# Reshaping a helical minibinder against an Mth938-like protein

A cysteine at the very end of the chain marks the binding site on the target, an Mth938-like domain-containing protein. Around it, loops present a phenylalanine, a histidine, a tryptophan and several small or charged residues. Every structure and binding outcome described here was computed, not measured.

Target sequence: MNLAIPRIDSYEFGRITIDRKTYTSDVIITPEGVAANWWRKEGHSLHPEDLNAVTAVKPEVLIVGCGASGILKVPDKTRQWISEKGIELIDLPTREACDRYNELSESKNVAAGLHLTC

Starting binder, 77 residues: SPYVEMVRIQTMELEHEIAEAREAVKRGDPERAVKDMEIVLEAMRESISKIKNPSERMLRKYEELKRQVEEVKREAQ

Predicted structure:
């Protein structure tokens, strides 16, 4: 187990700073670290195959940052798939998602998938 | 109205998507970027429709960006 859980320092449109490192691509955060260049099959719809890195760590909570105005959608099929794996989903516009991640990640096993733009 | 702030954000988002789509046209691979651009344009339209008295400036900006979307779509053919 990592002794230090990633912490989000700041977020703005197209840019996020985590543990003093800046990313300009979408990211996955797990207790093991930050993976840059999170690729999704569709730009504004989340599919189960986009979440392989998340399911590998078996989080209690998955936080999805859905873009600055929340245009990225989590379809009902994907919500059900996440629920069937025993994962609680919280999907929010990305600024709120970042705040929620920092709130929960010290007390729960949390993963985040964060879309930084639209 | 929370939708006024949402439209302001969506304006920035749509400008970003138009720029991305123009670049994708230059690369000869526009299909995903054009789809993404159209999704954001529709989201902006929906948000404006929920504002009781949208400003003339907001409506002009929407029409300007819509025209740019249409231009990029024509270039993508």
């Amino acid at each position: 187990m990592n002794l230090a859980i990633p912490r989000i320092d700041s977020y703005e449109f197209g840019r996020i700073t985590i543990d003093r490192k800046t990313y300009t691509s979408d990211v996955i955060i797990t207790p093991e670290g930050v993976a840059a260049n999170w690729w999704r099959k569709e730009g504004h719809s989340l599919h189960p195959e986009d979440l392989n890195a998340v399911t590998a760590v078996k989080p209690e909570v998955l936080i999805v940052g859905c873009g600055a105005s929340g245009i990225l959608k989590v379809p009902d099929k994907t919500r059900q798939w996440i629920s069937e794996k025993g994962i609680e989903l919280i999907d929010l516009p990305t600024r709120e998602a970042c705040d929620r991640y920092n709130e929960l990640s010290e007390s729960k096993n949390v993963a985040a998938g964060l879309h930084l733009t639209c | 109205s929370p939708y006024v702030e949402m439209v302001r954000i969506q304006t920035m988002e749509l400008e970003h998507e138009i720029a991305e789509a123009r670049e994708a046209v230059k690369r000869g691979d526009p299909e995903r970027a054009v789809k993404d651009m159209e999704i954001v344009l529709e989201a902006m339209r929906e948000s404006i429709s929920k504002i009781k008295n949208p400003s003339e400036r907001m409506l002009r900006k929407y029409e300007e960006l819509k025209r740019q979307v249409e231009e990029v779509k024509r270039e993508a053919q």

The binder faced the site with its first two helices. Each step changed the current lead, meaning the best design up to that point.

## Step 1: E13I+R32K+D36E

Binder E13, in helix 1, lay against target F13 and C118 and hydrogen-bonded to A68 and S69. In helix 2, R32 bonded to the backbone of target R40, and D36 to target H44.

In the E13I+R32K+D36E variant, predicted recognition of the target was poorer than in the starting design. No reliable binding geometry emerged. Isoleucine cannot make glutamate's side-chain hydrogen bonds, although any of the changes could have been responsible.

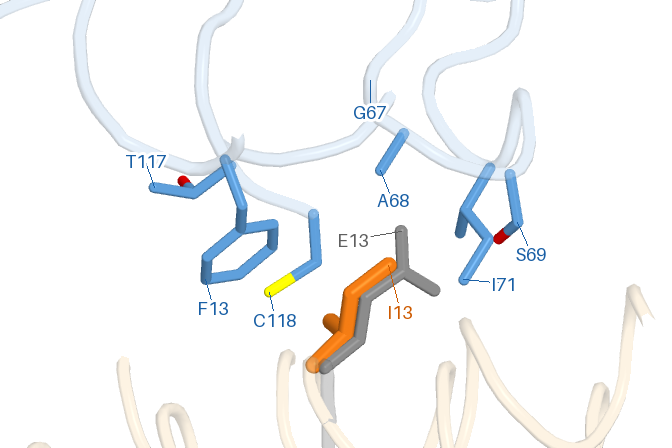
E13I overlaid on the earlier pose near target F13, S69 and C118, with the old side chain gray, the new one orange and target residues blue. In every panel, a dashed line is a polar contact in that particular model; some don't hold up in repeat predictions, and the text doesn't count them.

## Step 2: I9W+E17Y+D36K

In helix 1, I9 rested on target A68 and S69, and E17 on target C118; binder D36 engaged target H44.

With I9W+E17Y+D36K, the binder was expected to bind less tightly. Its placement was uncertain, so crowding by the aromatic rings and the charge reversal were only possible causes.

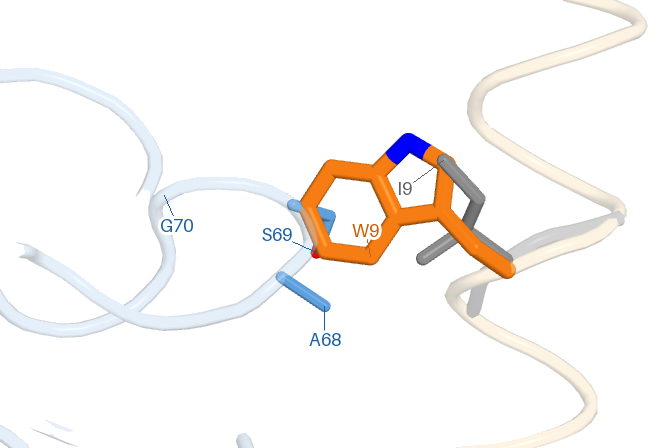
I9W overlaid on the earlier pose beside target A68, S69 and G70.

## Step 3: I9V+E13R+E17L

These helix 1 positions together covered target F13, A68, S69 and C118.

If tested, I9V+E13R+E17L was expected to come out behind the current lead. No dependable contacts could be assigned. Long, positive arginine may have been a poor substitute for glutamate, but it was not tried alone.

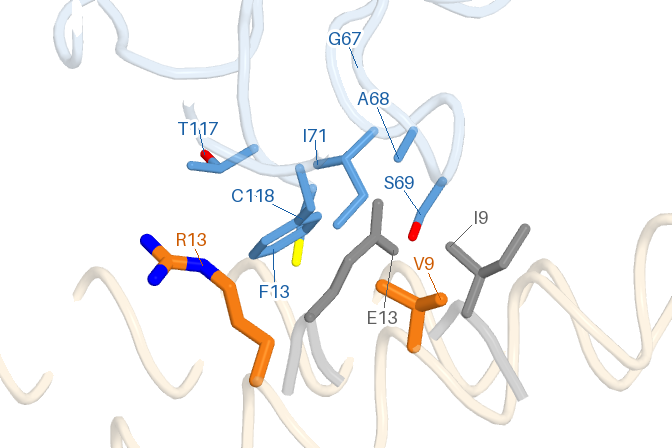
E13R and I9V near target F13, A68, S69 and C118.

## Step 4: D36S

Binder D36 both leaned on target H44 and hydrogen-bonded to it.

The D36S form was predicted to grip the target about as tightly as the current lead, and was not kept. Serine only grazed H44, while binder R32 gained contact with target W39. The aspartate's bond was apparently dispensable, or the new contact offset its loss.

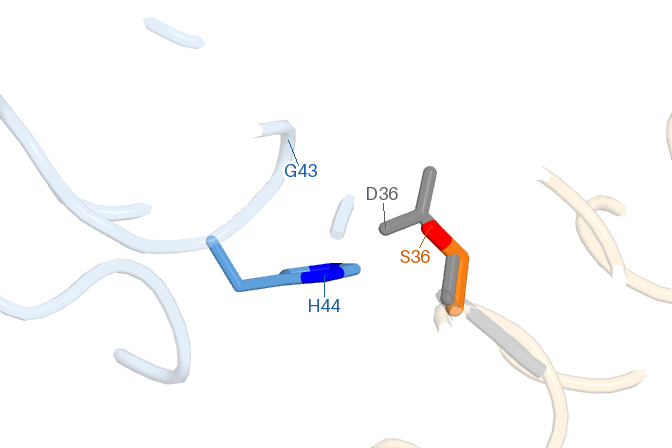
D36S beside target G43 and H44.

## Step 5: R32P+V40A+A43G

Along helix 2, R32 held the backbone of target R40, V40 touched target I71 and C118, and A43 also met I71.

According to the prediction, R32P+V40A+A43G made the binder worse at holding the target. The complex was poorly defined. Proline and glycine tend to destabilize helices, and smaller side chains offer less packing surface; either effect may have mattered.

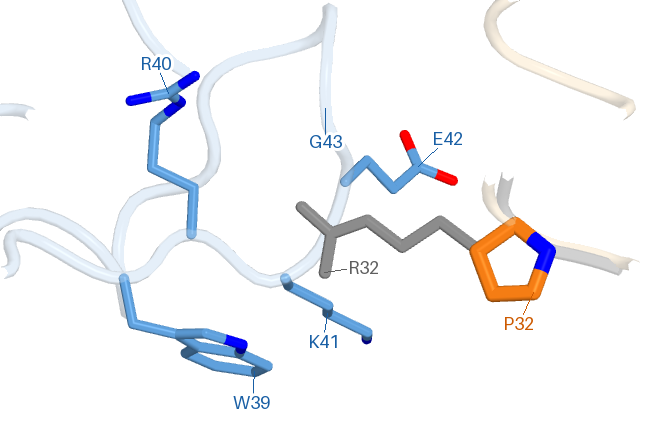
R32P overlaid on the earlier pose near target W39, R40 and E42.

## Step 6: E13Y

This change isolated binder E13, which combined packing against target F13 and C118 with hydrogen bonds to A68 and S69.

In the E13Y variant, modelled recognition was poorer than in the current lead. No clear docking arrangement was found. The rigid ring probably could not reproduce glutamate's fit against the loop.

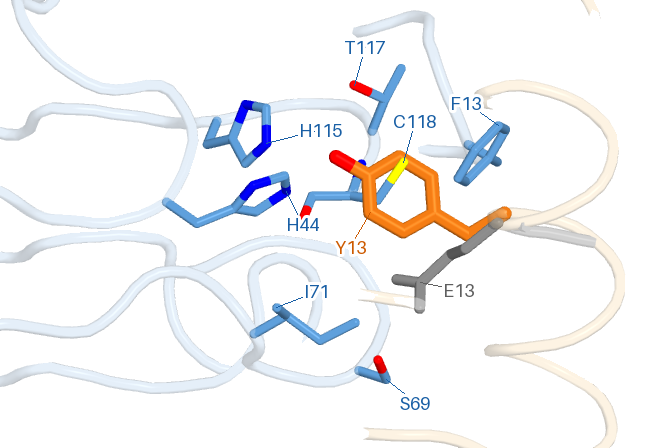
E13Y overlaid on the earlier pose among target F13, H44, S69 and C118.

## Step 7: E13R+R32V+D36E

All three original side chains made hydrogen bonds: E13 to target A68 and S69, R32 to target R40, and D36 to target H44.

With E13R+R32V+D36E, weaker binding was expected. The binder could not be placed reliably, perhaps because several polar contacts were disturbed at once.

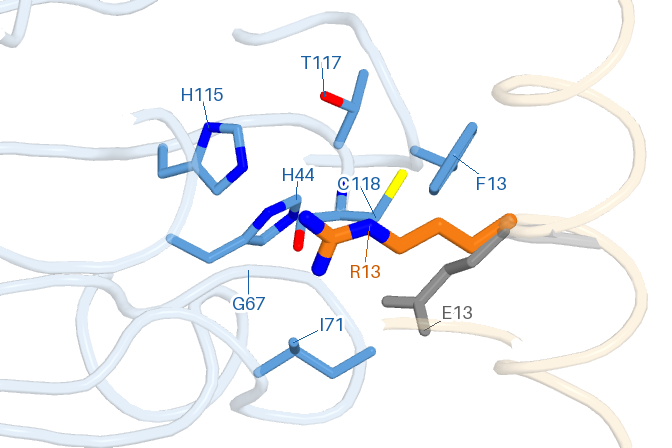
E13R overlaid on the earlier pose near target F13, H44 and C118.

## Step 8: I39E

Binder I39, in helix 2, presented a nonpolar surface to target H44.

If tested, I39E was expected to come out ahead of the starting design, and it became the current lead. The glutamate hydrogen-bonded to H44, suggesting that the polar ring favored an acceptor here. Binder D36 gave up its own bond to H44, binder A43 drew away from target I71, and binder M6 gained contact with target S69.

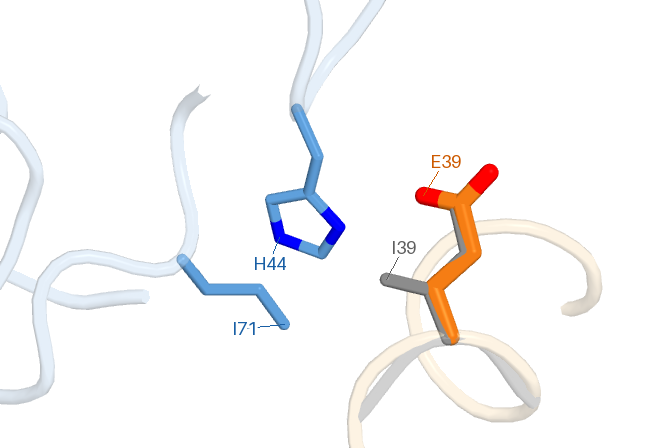
I39E beside target H44 and I71.

## Step 9: E75L

Binder E75 sat in helix 3, without lasting contact with the target.

The E75L form was predicted to grip less tightly. It yielded no trustworthy complex, and interface contacts did not explain the decline.

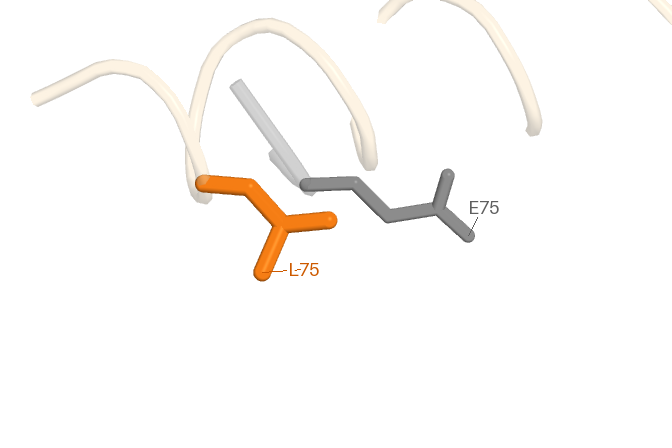
E75L, with no target residue close enough to draw.

## Step 10: Y3D+V4E+E75L

Binder Y3 and V4 lay at the beginning of helix 1 and, like E75, had no regular partner on the target.

According to the prediction, Y3D+V4E+E75L made the binder better at holding the target, and all three changes were carried forward. None of the new residues made a lasting contact either. Since E75L alone had lost ground, the acidic pair appeared to supply the benefit, possibly because negative charge stabilizes a helix's amino-terminal end.

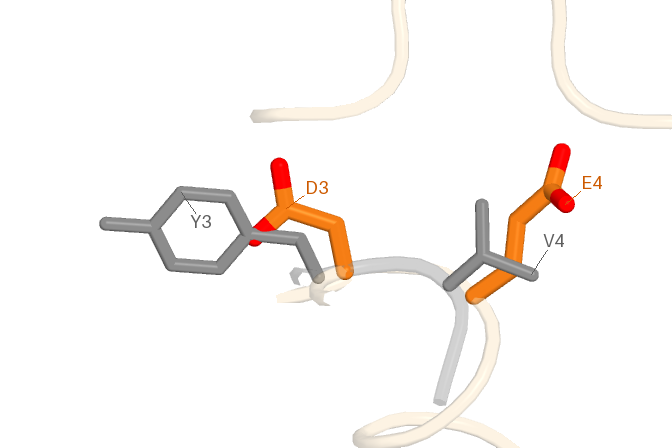
Y3D and V4E, with no target residue close enough to draw.

## Step 11: E17M+D36N+A43M

Binder E17 touched target C118, D36 rested on target H44, and A43 just reached target I71.

In the E17M+D36N+A43M variant, predicted recognition was far poorer than in the current lead. The binding geometry was unresolved. Methionine may have been too large for alanine's space, though the changes could not be separated.

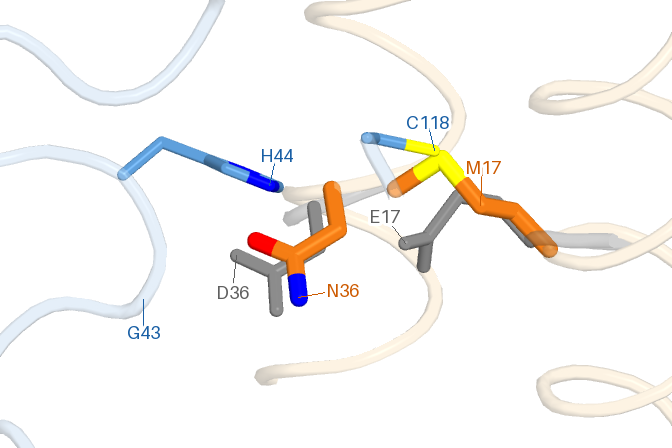
D36N and E17M with target G43, H44 and C118.

## Step 12: K35H

Binder K35, in helix 2, formed a salt bridge with target E42.

With K35H, the binder was expected to bind less tightly. Histidine found no steady partner, although binder R32 now touched target E42 and binder E39 settled against target H44. Shorter and mostly uncharged, histidine probably could not replace the ion pair.

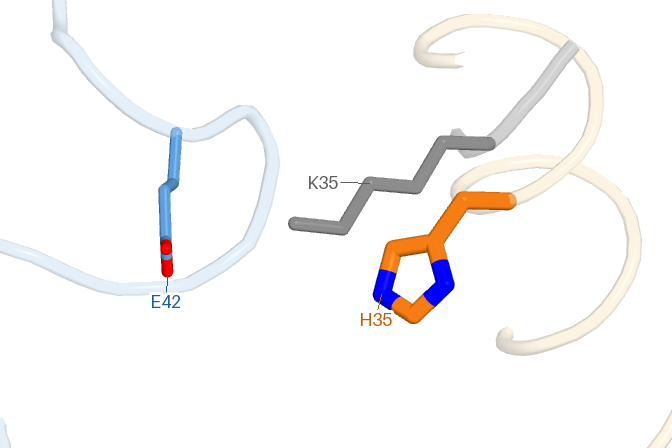
K35H near target E42.

## Step 13: E13Y

In the current lead, E13 nestled among target F13, A68, S69 and C118 and hydrogen-bonded to S69.

If tested in this background, E13Y was expected to come out far behind. As in step 6, no convincing complex formed, which strengthened the inference that tyrosine did not fit here.

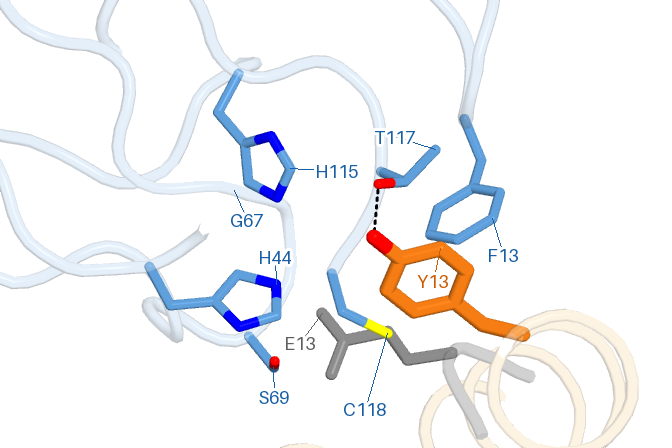
E13Y among target F13, H44, S69 and C118.

## Step 14: M12R+R32G+K35R

Binder M12, in helix 1, lay against target F13; R32 engaged target W39 and R40, and K35 paired with target E42.

The M12R+R32G+K35R form was predicted to grip far less tightly. Its position was uncertain. Removing the side chain at binder position 32 and putting a charge in place of nonpolar methionine were both plausible costs.

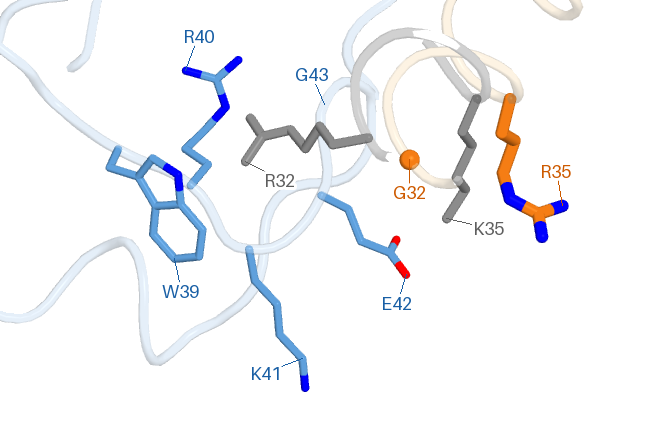
R32G and K35R near target W39, R40 and E42.

## Step 15: K35Y

This change again replaced the binder lysine that paired with target E42.

According to the prediction, K35Y made the binder worse at holding the target. Tyrosine made no lasting contact, and binder V40 lost target C118. Binder R32 gained a bond to the backbone of target K41, and E39 pressed against target H44, apparently without making up for the salt bridge.

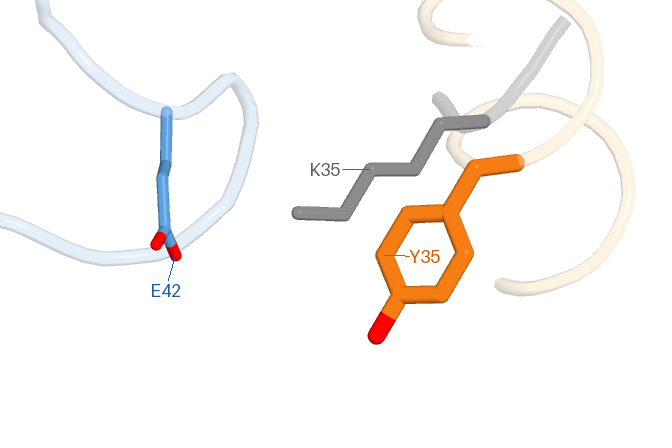
K35Y near target E42.

## Step 16: M6A+I9R+R32K

In helix 1, M6 touched target S69, and I9 met target A68 and S69. Binder R32 lay against target W39 while bonding to the R40 backbone.

In the M6A+I9R+R32K variant, computed recognition was far poorer. No reliable arrangement emerged. Lost nonpolar packing or the loss of arginine's broad hydrogen-bonding group at position 32 could have contributed.

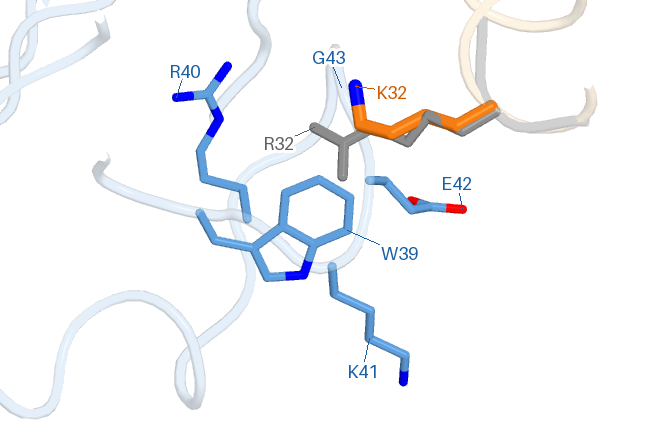
R32K overlaid on the earlier pose near target W39, R40 and K41.

## Step 17: M6E

Here binder M6, which rested on target S69, was changed alone.

With M6E, looser binding was expected. Glutamate scarcely brushed S69, suggesting that this edge of the site preferred methionine's nonpolar surface to a charge.

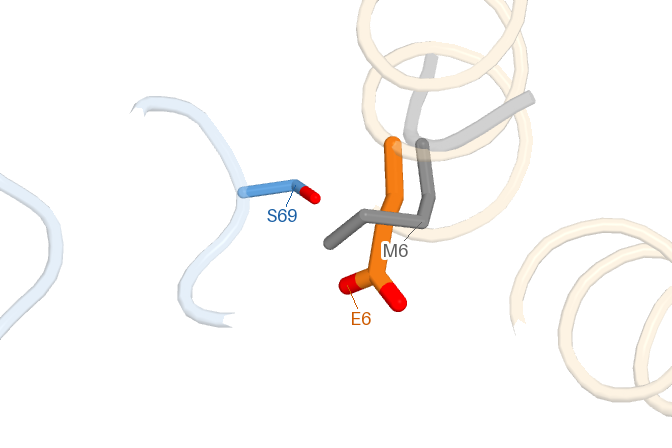
M6E beside target S69.

## Step 18: I9L+Q10M+A19E

In helix 1, I9 sat on target A68 and S69, Q10 only skimmed S69, and A19 had no regular target partner.

If tested, I9L+Q10M+A19E was expected to come out far ahead of the current lead, and all three changes were kept. Binder L9 now met target F13 and M10 met target C118, while E19 made no lasting contact. Binder M6 shifted from target S69 to A68, and M12 left target F13. Binder E13 gained target T117 but lost its bond to the S69 backbone. Better nonpolar coverage of the phenylalanine and cysteine was a likely explanation, although no change was isolated.

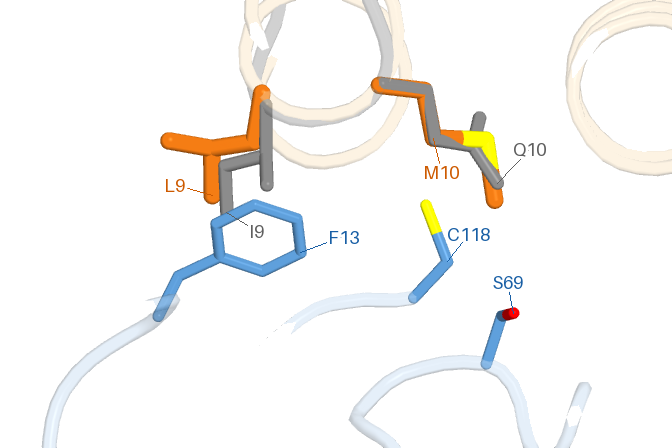
I9L and Q10M near target F13, S69 and C118, with the old binder overlaid on the new pose.

## The final design: Y3D+V4E+I9L+Q10M+A19E+I39E+E75L

The best design combined steps 8, 10 and 18. It was predicted to bind far better than the starting design, with a confidently modelled interface.

Final sequence: SPDEEMVRLMTMELEHEIEEAREAVKRGDPERAVKDMEEVLEAMRESISKIKNPSERMLRKYEELKRQVEEVKRLAQ

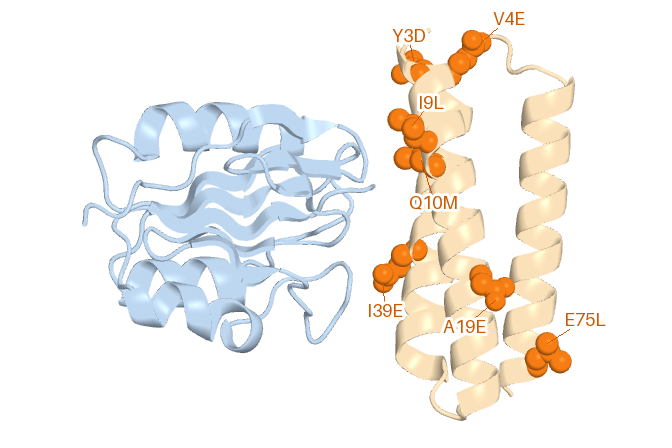
The whole final complex, with the target pale blue, the binder pale orange and side chains that differ from the start as orange spheres.

On helix 1, the predictions favored flexible nonpolar side chains: M6 against target A68, L9 against target F13 and M10 against target C118. They also favored keeping binder E13, which finally packed among target F13, T117 and C118 without its earlier hydrogen bonds.

On helix 2, they favored charged residues: R32 for target W39 and the R40 backbone, K35 for target E42, and E39 as a hydrogen-bond partner for target H44. Binder D36 also touched H44, but serine was tolerated there in the starting design. Away from the interface, an acidic pair at binder positions 3 and 4 was favored.

The clearest changes to avoid at the interface were tyrosine at binder position 13, glutamate at 6, and replacements that broke the salt bridge at 35. Every variant that replaced R32 was also predicted to fare worse, though always alongside other changes.